Designing an antibody against a Pseudomonas monooxygenase

How can one binder suit a surface where acidic side chains lie beside exposed hydrophobic ones? Carboxylates need water or polar partners, whereas nonpolar groups favor burial. This site on the antibiotic biosynthesis monooxygenase of the Pseudomonas aeruginosa group presents both, across helices and strands.

Target sequence: MPALNPASHVVSIRARRGQSQLLGQRLHALALLGRAVPGCLRYEVSQAGEDADLWLIHSAWSDEDALLAHLCGEAQRVFAEVLWQALAATLEIEERIL

Starting antibody Fv: VH: QVQLQESGPGLVKPSETLSLTCTVSGFSVSRRLLHWVRQAPGKGLEWLGVIYHSGKTNYNTPFTSRLTISVDTSKNQFSLKLSSVTAADTAVYYCARFGRGRIDHWGQGTLVTVSS VL: EIVLTQSPDFQSVTPKEKVTITCRASQSPSFLFHWYQQKPDQSPKLLIKHIVTLDSGIPSRFSGSGSGTDFTLTINSLEAEDAATYYCQQFHNYLLTFGQGTKLEIK

The predicted pose of the binder on its target:
């Protein structure tokens, strides 16, 4: 059996002033698409504690290859759109090595 | 604490096989992909290729017939073989850790000279 | 395969100057687009990730922007230590490519 090394990542997205609600709508729509991607184990979108402008995506994947396919798929389009449409001021994919 | 270190012969004769090893610490080669990149003297960066955890490879087109990339998880090592070398293969060779669409750590590089 | 073409290839610059480097992609690479700095005799160093985000420890005089196929690295007040070669890099459809590089030298 091929060894599967589950991958998890956090995406931190800061909304531009006044754009947090619309940004959240786009990210929740992405989460629905992400949960349907083969290899997705978990895909959650939340606001960070008391900071209404900071959005977090926590996702877990069967392996790094599955995560990369998502980043090259729908996530690529959605993350580019939120940056270019001035919904997001910053976007960072955080990495943790387990 | 992440470290990548290239090693291998600095001089290789034309028509022979260039062979390099990347030894890593601070992470497991089973958890991250490593790429090979090279840079001929005075020239730009040239991506060579990668081996995925599935065992499938993706090589830059000019190298598909000559390049072999492999991984040894028990030794935490990543390897490159380039066959039938010529002077055009003289370059600094880097191993590089891939971080979800980008290279987040580079080895210090090793110069390989192809000369008779 | 996405070809990245940088401009200029070389620029001689004066400290405190605003410097702009462009990178044009043959088709949109989206947000998996990054910039590296390479000083003489050193390995490349990640500078800007995801078009706009500075890597940890990178001075705020650096900034990135762009959309579609046109991307820009800006140095708002050049320091002598910024003399280096700069590369754009993209990742699309499992292929990684670099621009040809832009070398900045101090006058």
């Amino acid at each position: 059996m091929p060894a599967l090394n589950p991958a998890s990542h956090v995406v931190s997205i800061r909304a531009r002033r006044g754009q947090s609600q619309l940004l959240g709508q786009r990210l929740h729509a992405l989460a629905l698409l992400g949960r349907a991607v083969p290899g997705c184990l978990r895909y959650e979108v939340s606001q960070a504690g008391e900071d209404a402008d900071l959005w977090l995506i926590h996702s877990a994947w069967s392996d790094e290859d599955a995560l990369l396919a998502h980043l090259c798929g729908e996530a690529q389009r959605v993350f580019a759109e939120v940056l270019w449409q001035a919904l997001a001021a910053t976007l960072e994919i955080e990495e943790r090595i387990l | 604490q992440v470290q990548l270190q290239e090693s291998g012969p600095g001089l290789v004769k034309p028509s022979e096989t260039l062979s390099l090893t990347c030894t890593v610490s601070g992470f497991s080669v089973s958890r991250r992909l490593l790429h090979w990149v090279r840079q001929a003297p005075g020239k730009g960066l040239e991506w060579l290729g990668v081996i995925y955890h599935s065992g499938k490879t993706n090589y830059n087109t000019p190298f598909t017939s000559r390049l072999t990339i492999s991984v040894d998880t028990s030794k935490n090592q990543f390897s490159l073989k380039l066959s039938s070398v010529t002077a055009a293969d003289t370059a600094v060779y880097y191993c590089a850790r891939f971080g979800r669409g980008r290279i987040d750590h580079w080895g210090q590089g090793t110069l390989v000279t192809v000369s008779s | 395969e996405i070809v990245l073409t940088q401009s200029p290839d070389f620029q001689s610059v004066t400290p405190k100057e605003k410097v702009t480097i462009t990178c044009r992609a043959s088709q949109s690479p989206s947000f998996l687009f990054h910039w590296y700095q390479q000083k003489p005799d050193q390995s490349p160093k990640l500078l800007i990730k995801h078009i706009v985000t500075l890597d940890s420890g990178i001075p705020s005089r650096f900034s990135g922007s762009g959309s579609g196929t046109d991307f820009t690295l800006t140095i708002n007040s050049l320091e002598a230590e910024d003399a280096a070669t700069y590369y754009c890099q993209q990742f699309h459809n499992y292929l990684l490519t670099f621009g040809q590089g832009t070398k900045l030298e101090i006058k």

All structures and binding outcomes here come from computation, not measurement. Binder residues carry H: for the heavy chain or L: for the light, target residues have no prefix, and numbering is sequential along each chain. Each variant is built on the best design so far, the incumbent, and its mutations are kept only if it ranks higher.

Problem 1. Assess whether L:p.Phe31Leu with L:p.Val52Phe damages predicted binding.

Solution. It does, severely, and no reliable complex emerges. In the incumbent, L:Phe31 in CDR-L1 lies against Gln76, Phe79, Leu91 and Ile93, while L:Val52 in CDR-L2 grazes Leu83 and Ala89. Leucine may underfill the first patch, or phenylalanine may crowd the second; the pair does not separate these explanations.

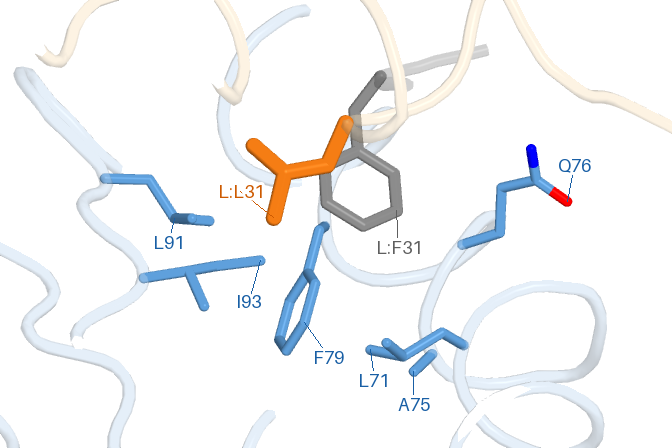
L:p.Phe31Leu, with the old side chain gray, the new one orange, and target residues including Gln76, Phe79, Leu91 and Ile93 blue. These views use one predicted model apiece and draw its polar contacts as dashes; only those that persist from model to model count as bonds in the text.

Problem 2. If you tried H:p.Phe27Met with H:p.Arg102Lys, what outcome would you anticipate?

Solution. Essentially no change in predicted binding. H:Phe27 in CDR-H1 only brushes Ile97, and H:Arg102 in CDR-H3 only brushes Ile93. Neither replacement holds a lasting contact, so there seems to be little to lose.

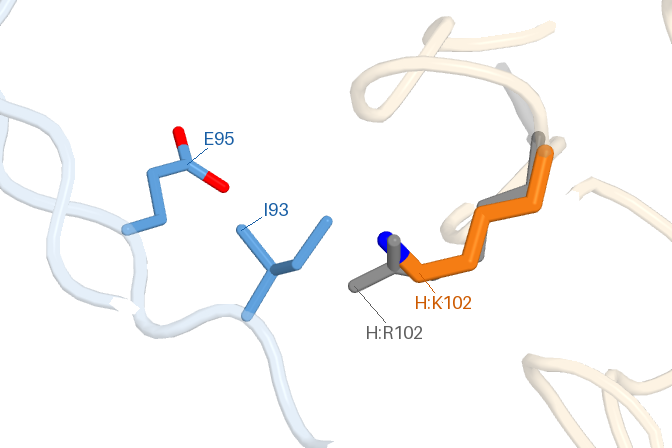
H:p.Arg102Lys beside target Ile93 and Glu95.

Problem 3. Up, down, or flat: predicted binding after H:p.Arg31Thr with H:p.Arg100Asn?

Solution. Far down, with no dependable placement of the antibody. H:Arg31 originally rests on Asn5 and hydrogen-bonds to the Pro6 backbone. H:Arg100 in CDR-H3 forms a salt bridge with Glu64, bonds to the Ser8 backbone and lies along Leu67, Leu71 and Glu95. Short, neutral replacements probably lack the reach and charge for these roles, though either mutation could dominate.

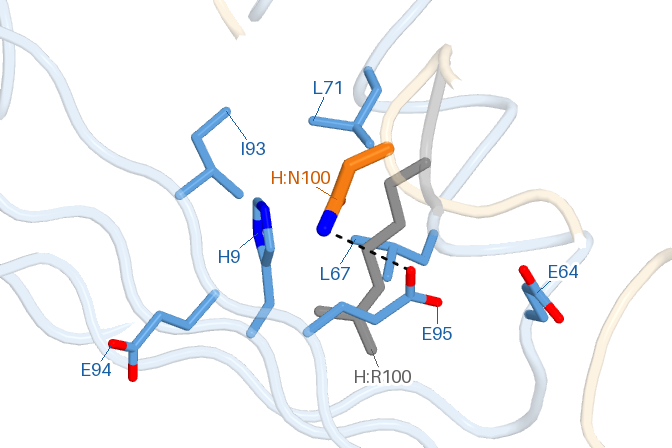
H:p.Arg100Asn among target Glu64, Leu67, Leu71 and Glu95.

Problem 4. Assess whether L:p.Lys49Leu damages binding.

Solution. It doesn't; modelled binding is stable. The framework residue L:Lys49 gives up its salt bridge with Glu92, and leucine merely skims Leu91 and Glu92. H:Arg100 and H:Arg102 now pair with Glu92, the former leaving Glu64, which may compensate for the missing lysine.

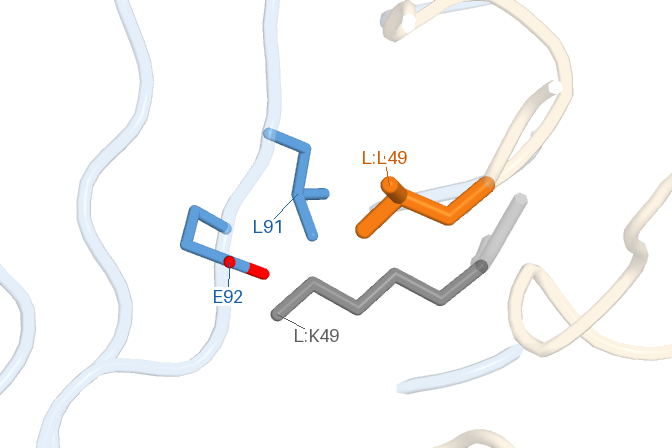
L:p.Lys49Leu near target Leu91 and Glu92.

Problem 5. What would you anticipate from H:p.Arg102Ser with L:p.His92Trp?

Solution. Much the same computed binding. Serine loses a faint contact with Ile93. In CDR-L3, L:His92 hardly reaches Gln76, whereas the larger tryptophan rests on Cys72. Losses elsewhere, including the salt bridge from H:Arg100 to Glu64, may offset that added packing.

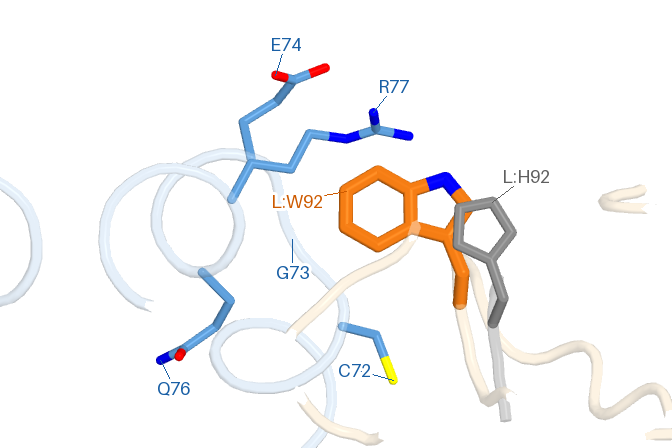
L:p.His92Trp with target Cys72, Gln76 and Arg77.

Problem 6. Up, down, or flat: binding after H:p.His53Thr?

Solution. Up by a large predicted margin, and this variant becomes the incumbent. H:His53 in CDR-H2 leans on Glu64. Threonine instead sits against Asp65 and hydrogen-bonds to it through both side chain and backbone, while H:Arg32 and H:Leu33 settle against Glu64. A small hydroxyl-bearing residue plausibly lets the loop approach this acidic stretch of helix and give its carboxylate a partner.

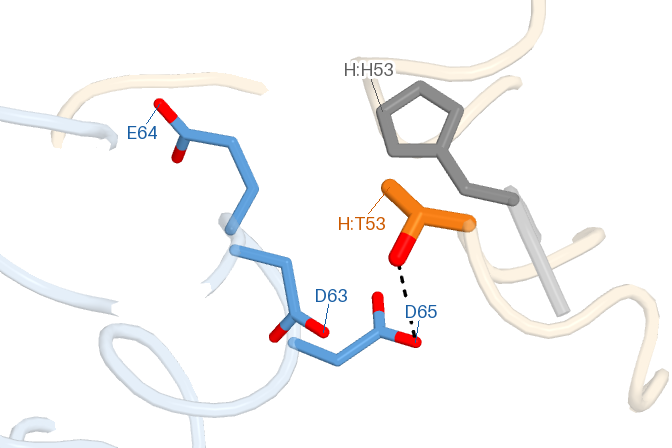
H:p.His53Thr beside target Asp63, Glu64 and Asp65.

Problem 7. Assess whether L:p.His92Tyr damages binding.

Solution. It doesn't; predicted binding holds level, so histidine stays. Tyrosine makes fuller contact with Gln76, but L:Phe71 parts from Trp84. As with tryptophan, a larger ring here adds local packing without an evident net benefit.

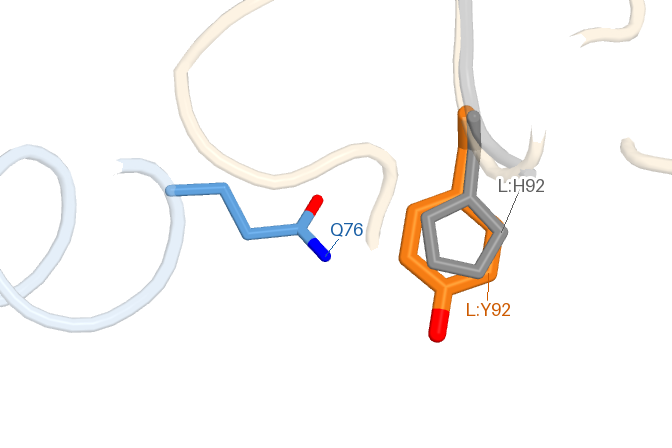
L:p.His92Tyr next to target Gln76.

Problem 8. If you tried H:p.Arg31Asn with L:p.Tyr94Phe, what would you expect?

Solution. A decline in predicted binding. Asparagine still touches and hydrogen-bonds to Asn5, but removes a positive charge facing an acidic target. In CDR-L3, L:Tyr94 covers Leu68 and Cys72, whereas phenylalanine keeps only Cys72. L:Ile51 and L:Phe71 also leave Trp84. Lost charge or thinner hydrophobic packing could each contribute.

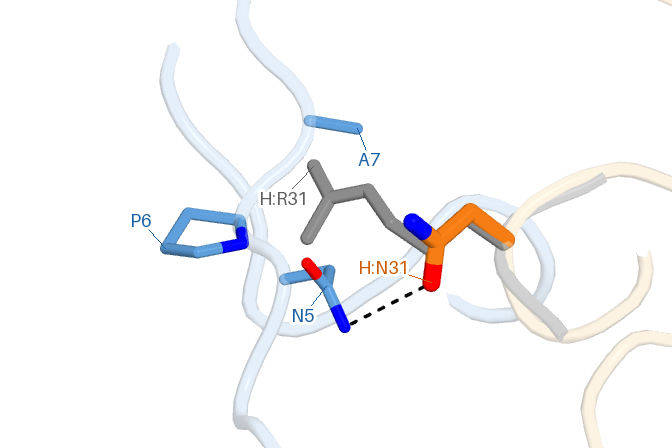
H:p.Arg31Asn with target Asn5, Pro6 and Ala7.

Problem 9. Up, down, or flat: binding after H:p.Tyr52Gln with L:p.Pro29Asp?

Solution. Up in the prediction, and both mutations enter the incumbent. Glutamine loosens the contact that H:Tyr52 makes with Asp65. In CDR-L1, L:Pro29 has no persistent partner, but aspartate lies against Trp84 as other light-chain contacts with that ring lapse. H:Leu33 gains Leu68, and H:Arg100 gains a salt bridge with Glu94. The benefit may come from this wider resettling, and neither mutation can be credited alone.

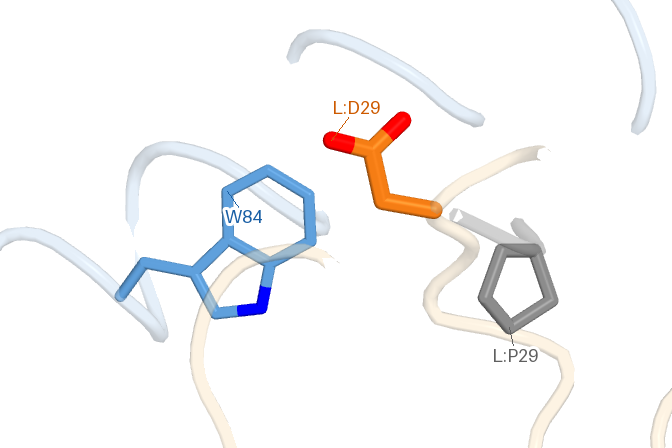
L:p.Pro29Asp beside target Trp84.

Problem 10. Assess whether H:p.Arg31Ser with H:p.Leu33His damages binding.

Solution. It doesn't; computed binding is about the same. Within CDR-H1, serine stays against Asn5 but loses arginine's hydrogen bonds to Asn5 and the Pro6 backbone. Histidine keeps leucine's contact with Leu68 and adds a hydrogen bond to Asp65, while L:Phe91 leaves Leu68 and Cys72. These effects may cancel, or each may be small.

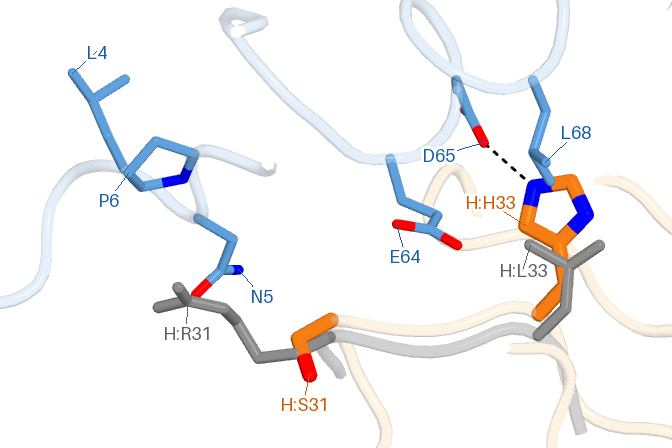
H:p.Arg31Ser and H:p.Leu33His with target Asn5, Pro6, Asp65 and Leu68.

Problem 11. What would you anticipate from H:p.Leu33His alone?

Solution. Essentially no predicted change, so leucine stays. Histidine again touches Leu68 and bonds to Asp65, perhaps only repaying the cost of taking polar groups out of water. Comparison with the previous variant suggests that serine at H:31 also costs little.

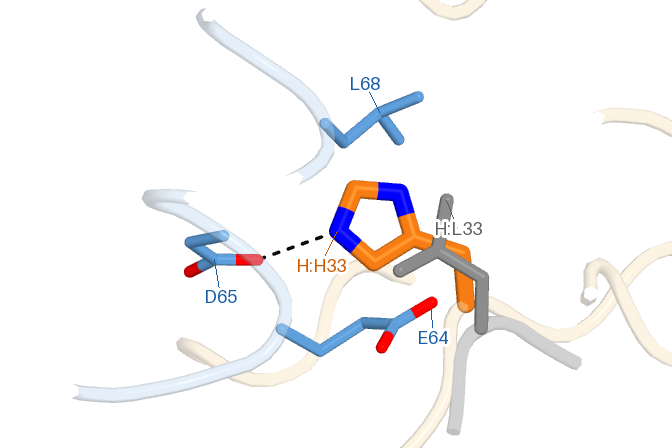
H:p.Leu33His near target Glu64, Asp65 and Leu68.

Problem 12. Up, down, or flat: binding after H:p.Arg102Asn with L:p.Ser28Tyr?

Solution. Sharply down in the model. H:Arg102 just reaches Ile93, L:Ser28 in CDR-L1 just reaches Gln76, and neither replacement maintains a contact. Elsewhere, H:Arg100 switches its salt bridge from Glu94 to Glu64, and H:Arg32 loses its own with Glu64. The local contacts do not explain so large a fall, especially as earlier variants tolerate lysine or serine at H:102.

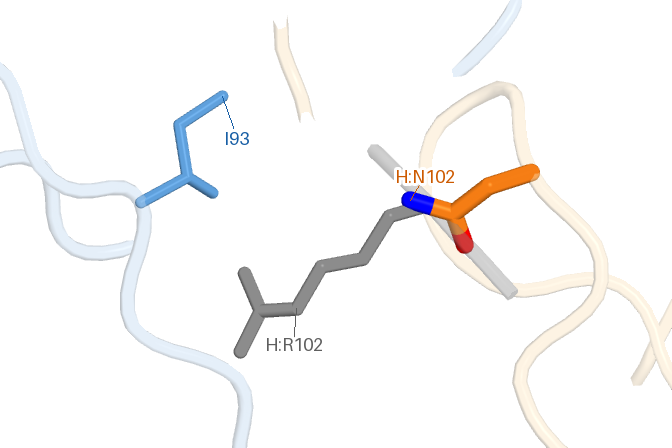
H:p.Arg102Asn next to target Ile93.

Problem 13. Assess whether H:p.Leu33His with L:p.Leu32Ala damages binding.

Solution. It does; predicted binding suffers greatly, and no convincing bound arrangement appears. In the incumbent, H:Leu33 meets Leu68, and L:Leu32 in CDR-L1 meets Leu71. Because the histidine alone is neutral, suspicion falls on the alanine, by itself or in combination. Its methyl group is probably too short to cover Leu71 or support the surrounding loop.

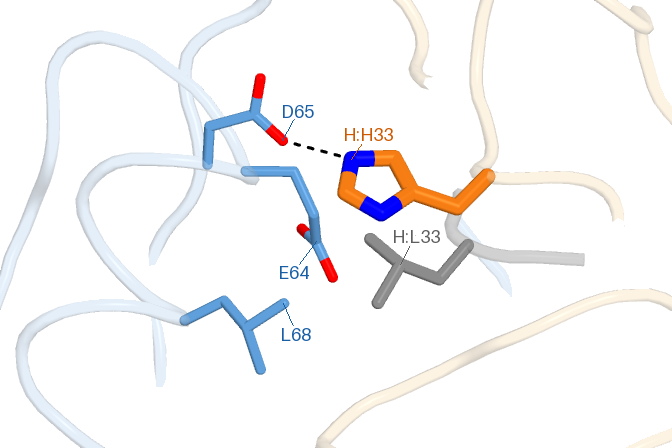
H:p.Leu33His with target Glu64, Asp65 and Leu68.

Problem 14. If you tried H:p.Arg100His with L:p.Ser30Asn, what would you anticipate?

Solution. Weaker predicted binding. Histidine retains packing with Ile93 and Glu95, adds His9 and bonds to the Glu95 backbone, but lacks arginine's salt bridge with Glu94. In CDR-L1, asparagine loses serine's hydrogen bond to Gln76 and only grazes Gln76 and Trp84. Either lost polar interaction could matter, and new contacts elsewhere apparently fall short of replacing them.

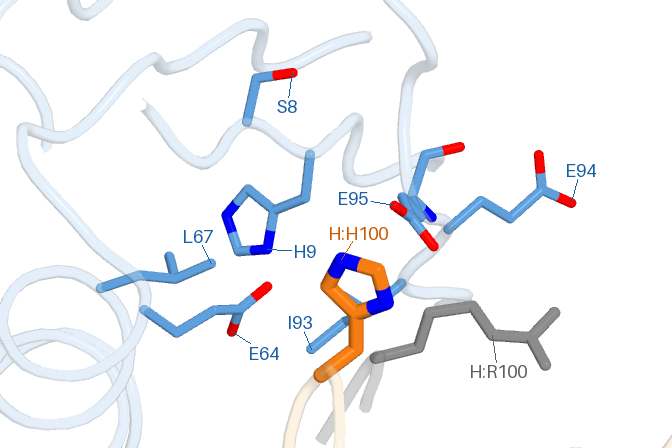
H:p.Arg100His among target His9, Ile93, Glu94 and Glu95.

Problem 15. Up, down, or flat: binding after H:p.Gln52Tyr with L:p.Phe91Leu?

Solution. Predicted binding goes up, and the incumbent takes both mutations. The restored H:Tyr52 lightly touches Asp65, as glutamine does, and also Leu68. In CDR-L3, leucine keeps phenylalanine's contact with Cys72 but releases Leu68, and L:Tyr94 gains Cys72. A smaller side chain may help this loop fit the helix, although the returning tyrosine could also be responsible.

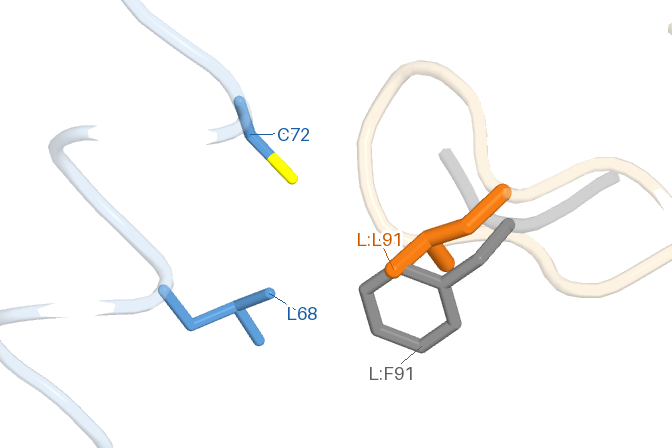
L:p.Phe91Leu beside target Leu68 and Cys72.

Problem 16. Assess whether L:p.Val52Ile damages binding.

Solution. It doesn't; expected binding is unchanged, and valine stays. Valine skims Leu83, Ala89 and Thr90, while isoleucine's extra carbon brings firmer contact with Leu83 and Ala89. The added burial may be too modest to matter.

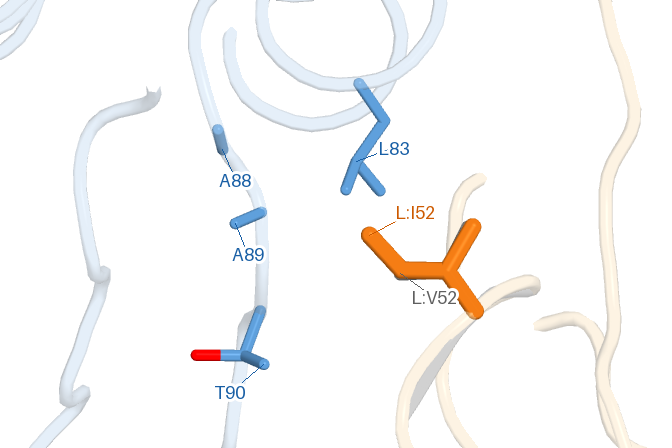
L:p.Val52Ile near target Leu83, Ala89 and Thr90.

Problem 17. What would you anticipate from L:p.Lys49Arg with L:p.Thr53Trp?

Solution. A steep decline in computed binding. Arginine bonds to the Ile93 backbone but loses lysine's salt bridges with Glu92 and Glu94. In CDR-L2, tryptophan lies on Leu91 and Glu92 without threonine's hydrogen bond to the Leu91 backbone. H:Arg100 also lets go of Ile93 and Glu94. Added bulk from either mutation may disrupt the polar network along this strand.

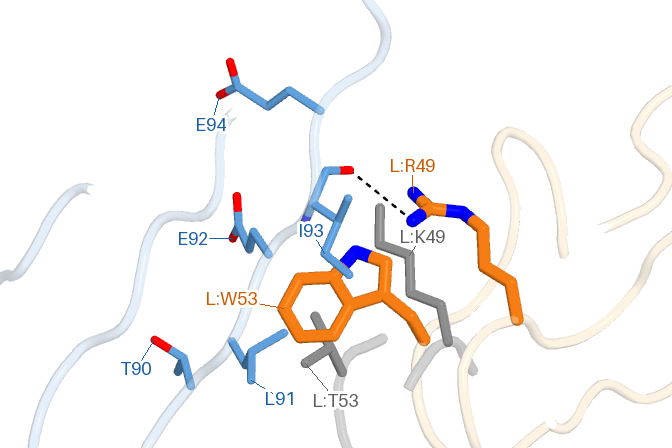
L:p.Thr53Trp and L:p.Lys49Arg with target Leu91, Glu92, Ile93 and Glu94.

The best design overall is the variant from Problem 15. It differs from the start by H:p.His53Thr, L:p.Pro29Asp and L:p.Phe91Leu, with H:52 back at tyrosine. Its predicted binding is far better than the start's, and its interface is modelled with confidence.

Final sequence: VH: QVQLQESGPGLVKPSETLSLTCTVSGFSVSRRLLHWVRQAPGKGLEWLGVIYTSGKTNYNTPFTSRLTISVDTSKNQFSLKLSSVTAADTAVYYCARFGRGRIDHWGQGTLVTVSS VL: EIVLTQSPDFQSVTPKEKVTITCRASQSDSFLFHWYQQKPDQSPKLLIKHIVTLDSGIPSRFSGSGSGTDFTLTINSLEAEDAATYYCQQLHNYLLTFGQGTKLEIK

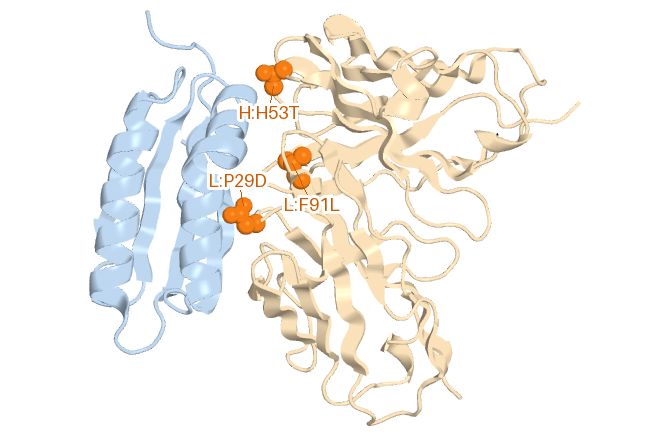
The whole final complex, with the target pale blue, the binder pale orange and side chains that differ from the start as orange spheres.

For the target's acidic residues, the predictions favor hydrogen-bond donors and well-placed positive charges. The clearest single gain is the small, hydroxyl-bearing H:Thr53 against Asp65. H:Arg32 pairs with Glu64 and Glu95, H:Arg100 and H:Arg102 with Glu94, and L:Lys49 with Glu92 and Glu94, although the charges at H:102 and L:49 appear dispensable in the starting design. Compact L:Thr53 supplies a hydrogen bond to the Leu91 backbone.

For the hydrophobic surface, they favor aromatic L:Phe31 against Phe79, Leu91 and Ile93, aliphatic L:Leu32 on Leu71, and H:Phe98, L:Leu91 and L:Tyr94 over Leu68 and Cys72. Support for L:Leu91 and L:Asp29 comes only from paired mutations, and the aspartate has no firm target contact in the final model.

The warnings also come from pairs: the predictions discourage shrinking L:Phe31 or L:Leu32, replacing H:Arg100, and enlarging L:49 and L:53 together. Extra contacts from histidine at H:33, isoleucine at L:52 or larger rings at L:92 bring no predicted gain, so judge each new contact alongside what shifts around it.